User: The target is ribosome-binding factor A from a Clostridiales bacterium: MSERILRVNSEIQKAISYIIANEIKNPLIKGLITVTKVDTTADLDQCKVYLSIFEEDTKDEVFNQIKHSAGFIRRELARAVDLRKVPFLTFYLDESFAYGSKIDETINKINEDRNN

The starting binder is an antibody Fv: VH: QVQLVQSGAEVKKPGASVKVSCKASGYDSPFYTDSWVRQAPGQGIEWMGWISPFFDELNYAQKVQGRVTMTTDRSTSTAYMDLRSLRSDDTAVYYCARDKYAIVFLEGPGQGMAVWGQGTTVTVSS VL: DVVMTQSPLSLPVTLGQPASISCRSSQSLLDEFGNSRLNWFQQRPGQSPRRLIYKASNRSSGVPDRFSGSGSGTDFTLKISRVEAEDVGFYYCMQGVQGSATFGGGTKVEIK

A model of the two together, with the target as the first chain:
Amino acid sequence: MSERILRVNSEIQKAISYIIANEIKNPLIKGLITVTKVDTTADLDQCKVYLSIFEEDTKDEVFNQIKHSAGFIRRELARAVDLRKVPFLTFYLDESFAYGSKIDETINKINEDRNN
Amino acid sequence: QVQLVQSGAEVKKPGASVKVSCKASGYDSPFYTDSWVRQAPGQGIEWMGWISPFFDELNYAQKVQGRVTMTTDRSTSTAYMDLRSLRSDDTAVYYCARDKYAIVFLEGPGQGMAVWGQGTTVTVSS
Amino acid sequence: DVVMTQSPLSLPVTLGQPASISCRSSQSLLDEFGNSRLNWFQQRPGQSPRRLIYKASNRSSGVPDRFSGSGSGTDFTLKISRVEAEDVGFYYCMQGVQGSATFGGGTKVEIK
Repeated sequence: MSERILRVNSEIQKAISYIIANEIKNPLIKGLITVTKVDTTADLDQCKVYLSIFEEDTKDEVFNQIKHSAGFIRRELARAVDLRKVPFLTFYLDESFAYGSKIDETINKINEDRNN
Repeated sequence: QVQLVQSGAEVKKPGASVKVSCKASGYDSPFYTDSWVRQAPGQGIEWMGWISPFFDELNYAQKVQGRVTMTTDRSTSTAYMDLRSLRSDDTAVYYCARDKYAIVFLEGPGQGMAVWGQGTTVTVSS
Repeated sequence: DVVMTQSPLSLPVTLGQPASISCRSSQSLLDEFGNSRLNWFQQRPGQSPRRLIYKASNRSSGVPDRFSGSGSGTDFTLKISRVEAEDVGFYYCMQGVQGSATFGGGTKVEIK
């Protein structure tokens, strides 16, 4: 991957994180939301945005609300930074943290069974 | 409508320091680059450096490297340029300028200097 | 380092007539998507600079349509279609591509 696209991904990630945290006025989008990575095509046409949403009880609702806000987030990105081409945004859940938590729970259960 | 308002004129002796402020109003984005330039009497425009606070990047012109510090106070929306060890050839009008942060550049953020402050005259004389 | 060369250095003009200022860079100013990152600034007597043109040909907000920019890569032109008295002053081109900024030496526009 070129040095340019790595820099672009890092900068877009920071900008989108800020827009989600500070510019969206939807009260259903709340709680700890982390943009864990972005993957932007070299032609800047598409950008995949990976989210970790801490609050499990509201995760699916929050994720759907962010997806419905994709157009707003893209427009704010276009307004706020100088990009020659503003990518279309597609959002994904990053399940890496949730998978790690499930592994820890399984290990603890195994240890409890051994002690008993 | 973004406005940049700079601090007032300064008269300094050689060897002193000067700190010029640049207060922004009407700007609602953290994604910007502030540039500092100067213009000696009867001369063209000389770039001194830039700072992009949100992305934590800066660059100084080689001619002033080691004597200049550019900082930002985000709580007051104010940028500062501190120039130390002043010499008579530092006499100039100092300007701040702001533009959107430009993402797609190989060698760093682009600088368009879309909006300018009114200038700060710094006179260095014995 | 990118060297920016303006010509002419002095441009006496007649009110109502066109004016043309040339700017040449030592390196291409094209970005990855074909924009030439060349800016034009106007500095009226006693005032701070004001941006007229960005990305070679785009007028900044509030700039009269008698100002136009053209060119790509290394050779650029600022045109004033009909010079007015308020157009007196200095004009500078600037590149902002290289992680630094480089200004041309300036062109003084004055009424004959």

Where do they meet?

Reply: The site combines a helical face around R4, R7, V8, E11, K14, A15 and Y18 with the helical stretch A78 to A80 and loop residues L44 and V81 to R84. Target residues have no prefix, while H: and L: mark the binder's heavy and light chains, each numbered sequentially. All structures and effects on binding here are computed, not measured. Each design is compared with the baseline, the best one so far.

User: What does H:Y101V do?

Reply: H:Y101, in CDR-H3, hydrogen-bonds to R7 and E11, lies against E11 and pairs its backbone with that of D82. Valine is predicted to be very harmful. No reliable pose emerges, perhaps because valine has neither the reach nor the hydroxyl of tyrosine.

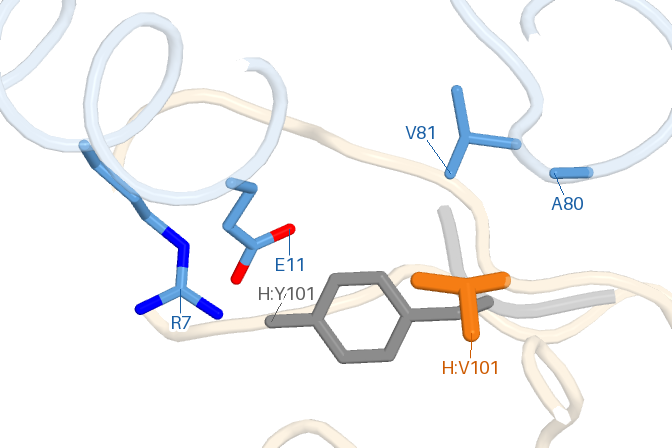
H:Y101V near R7, E11, A80 and V81, with the old side chain gray, the new one orange and target residues blue. The close-ups each come from a single predicted structure, whose polar contacts are dashed; the text follows the consensus of the predictions, so the two can differ.

User: And H:P109R, in the same loop?

Reply: The proline only grazes R7. This design ranks higher and becomes the baseline. Arginine rests against R7 and forms a salt bridge with E11, which probably outweighs bringing two positive charges together.

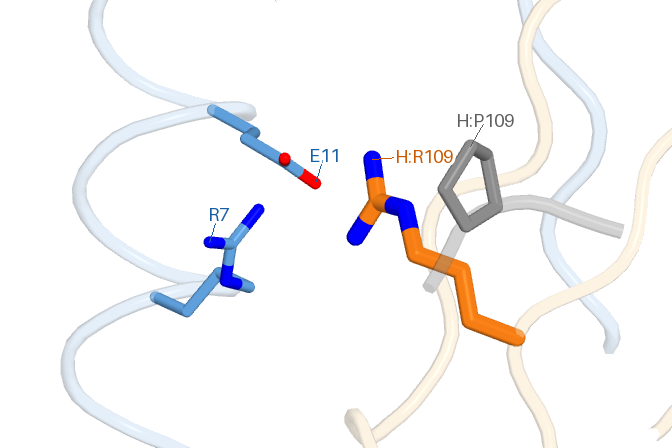
H:P109R with R7 and E11, the old binder laid onto the new pose.

User: What about H:D28E, H:F31L and H:I103V together?

Reply: In CDR-H1, H:D28 has no lasting contact in this baseline, while H:F31 covers A15, Y18, A80 and V81. H:I103 sits among V8, E11, V81 and L83, its backbone bonded to D82. The trio is predicted to destabilize the complex severely, leaving no dependable pose. Trimming two hydrophobic side chains may loosen the fit, but no single substitution can be blamed.

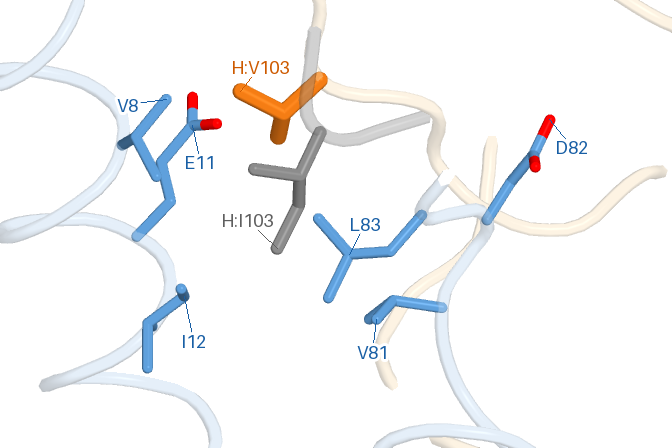
H:I103V with V8, E11, V81 and L83, the variant laid onto the earlier pose.

User: How about H:S29G, H:Y101E and H:F105I?

Reply: H:S29 brushes A80, H:Y101 bonds to E11 and D82, and H:F105 in CDR-H3 lies against R4, I5 and V8. The design ranks far lower, and its placement is uncertain. Glutamate could repel E11, though the other substitutions may contribute.

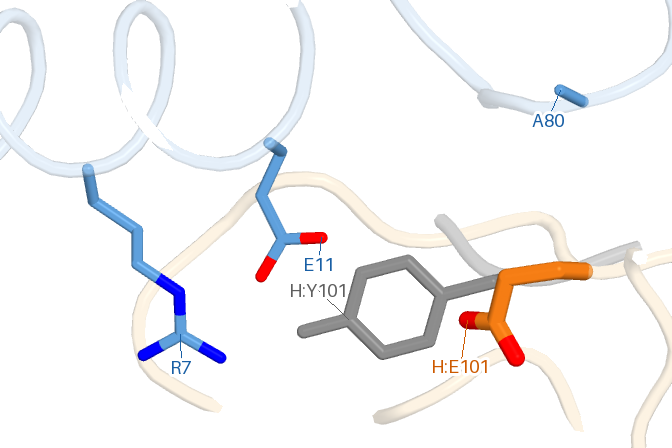
H:Y101E with R7, E11 and A80.

User: And H:F105Y alone?

Reply: This adds a hydroxyl to the ring touching R4, I5 and V8. It is predicted to be neutral, so the baseline stays. Tyrosine only skims R4, while L:E32 gains contact there, suggesting that the phenylalanine's packing is dispensable.

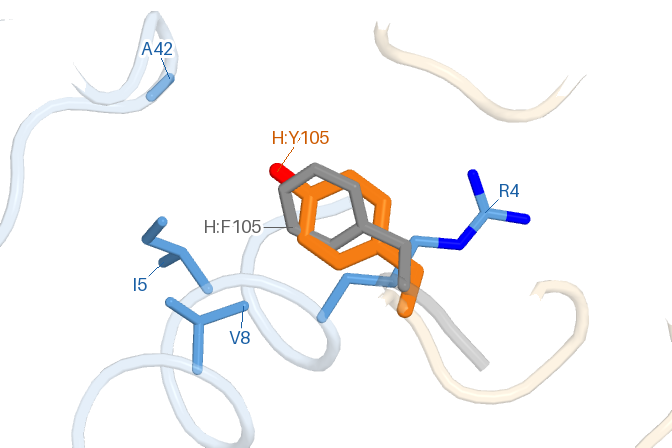
H:F105Y with R4, I5, V8 and A42.

User: What if it is H:F105P?

Reply: Proline removes the aromatic ring from those same neighbors. It is predicted to be harmless, but is not carried forward. It touches R4, and H:I103 gains contact with I12, so this position seems not to need an aromatic residue.

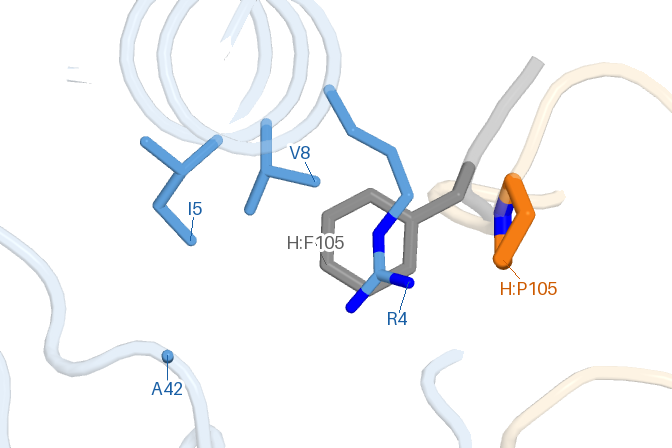
H:F105P with R4, I5, V8 and A42.

User: How does H:Y101D fare?

Reply: The tyrosine holds E11 through its side chain and D82 through its backbone. Aspartate is predicted to diminish binding sharply. The backbone bond survives, but the E11 contacts vanish, as does the bond from H:K100 to the R79 backbone. A short acid is probably a poor partner for E11.

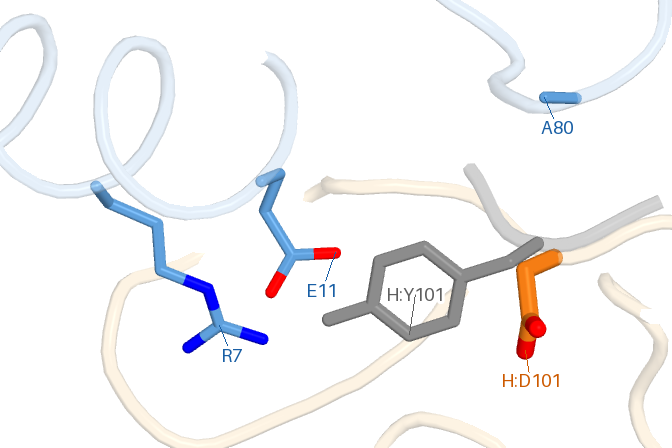
H:Y101D with R7, E11 and A80.

User: What of H:I103V with L:N35D and L:R37K?

Reply: H:I103 nestles among V8, E11, V81 and L83. In CDR-L1, L:N35 grazes R84 and L:R37 forms a salt bridge with D82. The combination is predicted to be strongly deleterious. The pose moves, and although valine and aspartate keep their predecessors' contacts, lysine has no stable partner. The lost salt bridge is a plausible cause, but is not isolated.

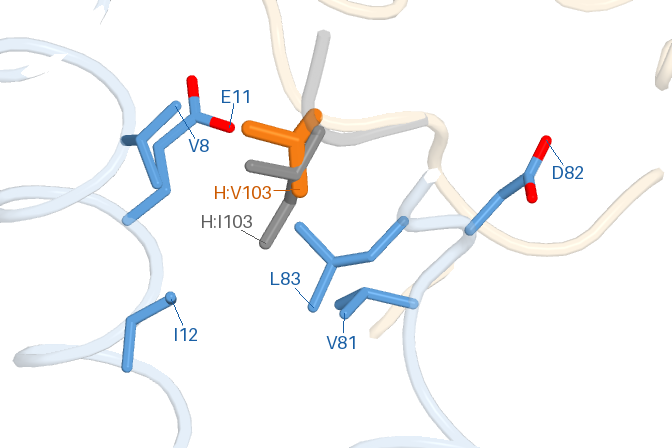
H:I103V with V8, E11, V81, D82 and L83.

User: And H:Y101T?

Reply: Threonine offers a hydroxyl in place of the one tyrosine presents to E11. It ranks much lower. The backbone still pairs with D82, but E11 is released and H:K100 loses its bond to R79. Together with valine and aspartate, this suggests that the position needs tyrosine's reach and bulk, beyond simple polarity.

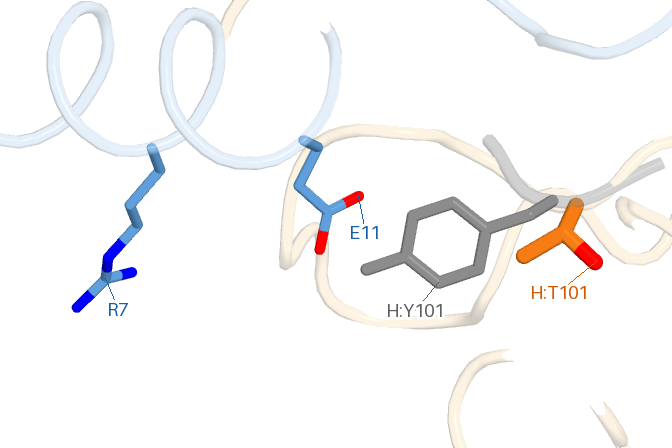
H:Y101T with R7 and E11.

User: What happens with H:V104G?

Reply: This CDR-H3 valine has no consistent target contact. Glycine is predicted to boost binding greatly, giving a new baseline. Its backbone hydrogen-bonds to R4 and E11, while H:Y101 and the H:F105 backbone both bond to R7. Without the side chain, the loop can probably bend to bring its backbone against the helix.

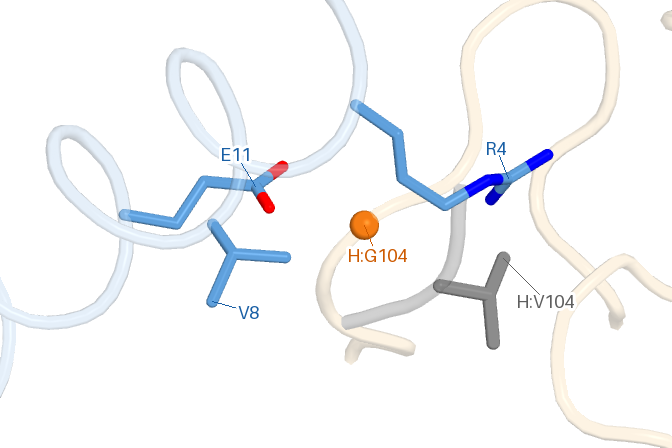
H:V104G with R4, V8 and E11.

User: What about H:F31I, L:E32G and L:N35I?

Reply: H:F31 now spans A15, Y18, I19, A80 and V81, L:E32 has a salt bridge with R4, and L:N35 brushes R84. The set is predicted to be beneficial, and all three enter the baseline. H:I31 touches just A15 and A80, L:G32 hardly meets R4, and L:I35 leans on R84. The H:K100 bond moves from the R79 backbone to A78, and H:Y101 gains a backbone bond with A80. A better fit along this stretch may offset the losses, though the credit cannot be divided.

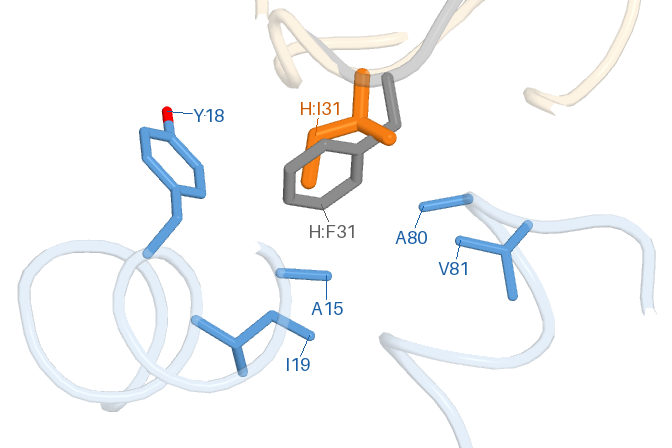
H:F31I with A15, Y18, I19, A80 and V81.

User: And H:Y27R, in CDR-H1?

Reply: The tyrosine lightly touches R79 and A80. The design ranks about level, leaving the baseline unchanged. Arginine lies against both and forms a salt bridge with E76, so the added contacts do not explain the result.

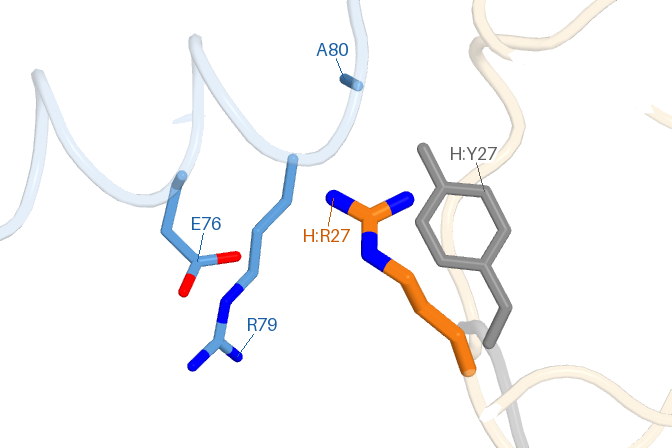
H:Y27R with E76, R79 and A80.

User: What does L:G32L do?

Reply: The glycine makes only glancing contact with R4. Leucine is predicted to be very harmful. It presses on R4 and bonds to it through the backbone, but H:G104 and H:L106 lose their hold on that arginine. The bulkier residue may compete with CDR-H3 for R4.

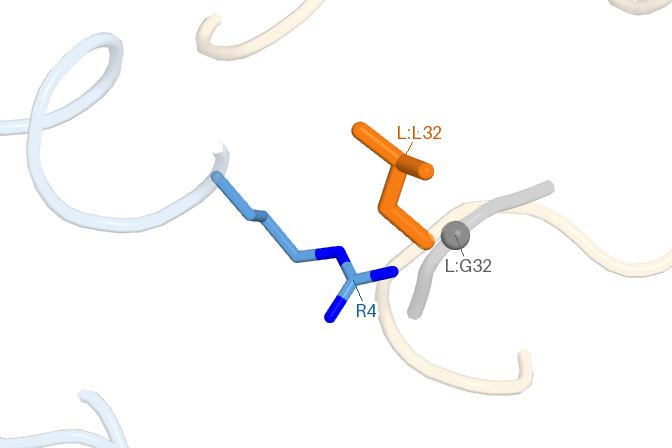
L:G32L with R4.

User: How about H:F54S, in CDR-H2?

Reply: The ring rests on K14 and Y18. Serine is predicted to destabilize the complex substantially. It keeps only Y18, H:E57 switches its salt bridge from R7 to K14, and H:F55 and H:I103 lose contact with E11 and V8, respectively. Serine is probably too small and polar to cover the hydrocarbon part of K14.

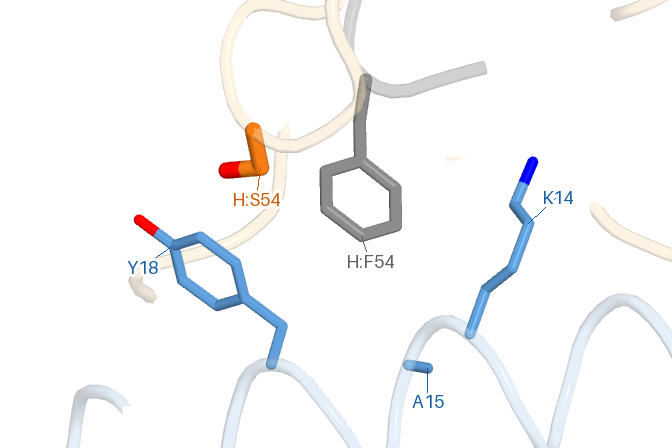
H:F54S with K14, A15 and Y18.

User: And H:F54L?

Reply: Here an aliphatic group replaces the ring on K14 and Y18. The substitution is predicted to be neutral, and the baseline keeps phenylalanine. Leucine preserves both contacts, suggesting that hydrophobic bulk matters more than aromaticity.

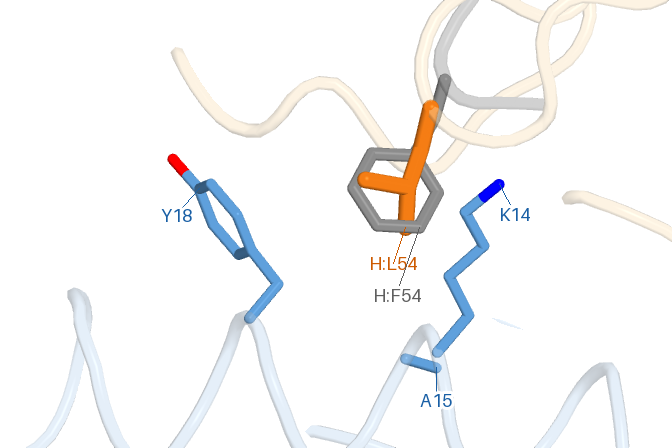
H:F54L with K14, A15 and Y18.

User: What about H:G104V?

Reply: This restores the starting residue where the glycine backbone bonds to R4 and E11. The design ranks far lower, with no trustworthy pose. That supports the inference that a branched side chain obstructs the loop's close approach.

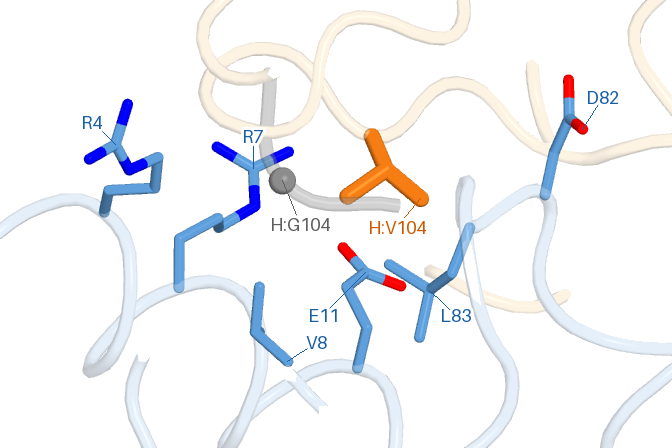
H:G104V with R4, R7, V8, E11, D82 and L83.

User: Which design is best overall?

Reply: It carries H:F31I, H:V104G, H:P109R, L:E32G and L:N35I, ranks far higher than the start and has a confidently predicted interface.

Its sequence is: VH: QVQLVQSGAEVKKPGASVKVSCKASGYDSPIYTDSWVRQAPGQGIEWMGWISPFFDELNYAQKVQGRVTMTTDRSTSTAYMDLRSLRSDDTAVYYCARDKYAIGFLEGRGQGMAVWGQGTTVTVSS VL: DVVMTQSPLSLPVTLGQPASISCRSSQSLLDGFGISRLNWFQQRPGQSPRRLIYKASNRSSGVPDRFSGSGSGTDFTLKISRVEAEDVGFYYCMQGVQGSATFGGGTKVEIK

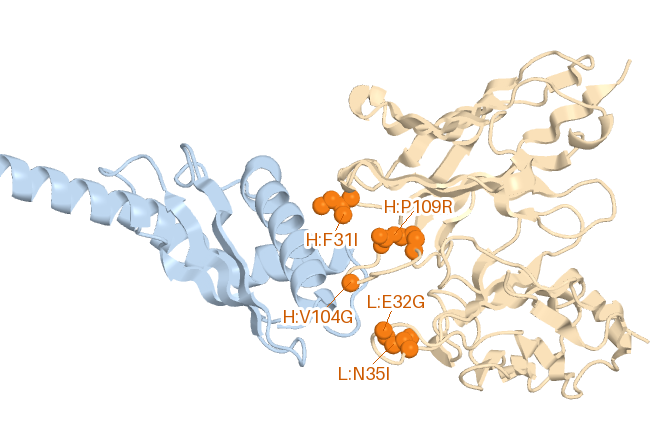
The whole final complex, with the target pale blue, the binder pale orange and side chains that differ from the start as orange spheres.

User: What does this target want from a binder?

Reply: The predictions favor a CDR-H3 that links the helix around E11 to the loop around D82. That means tyrosine at H:101 reaching E11, glycine at H:104 for backbone bonds to R4 and E11, and arginine over proline at H:109. They also favor a large hydrophobic residue at H:54, either phenylalanine or leucine, against K14 and Y18.

The best design keeps H:I103 against V8, V81 and L83, with L:R37 and L:K55 paired to D82, though none is tested alone. H:I31, L:G32 and L:I35 are favored as a set, while H:27 and H:105 tolerate the changes tried. The predictions argue against short or acidic residues at H:101, valine at H:104, serine at H:54 and leucine at L:32.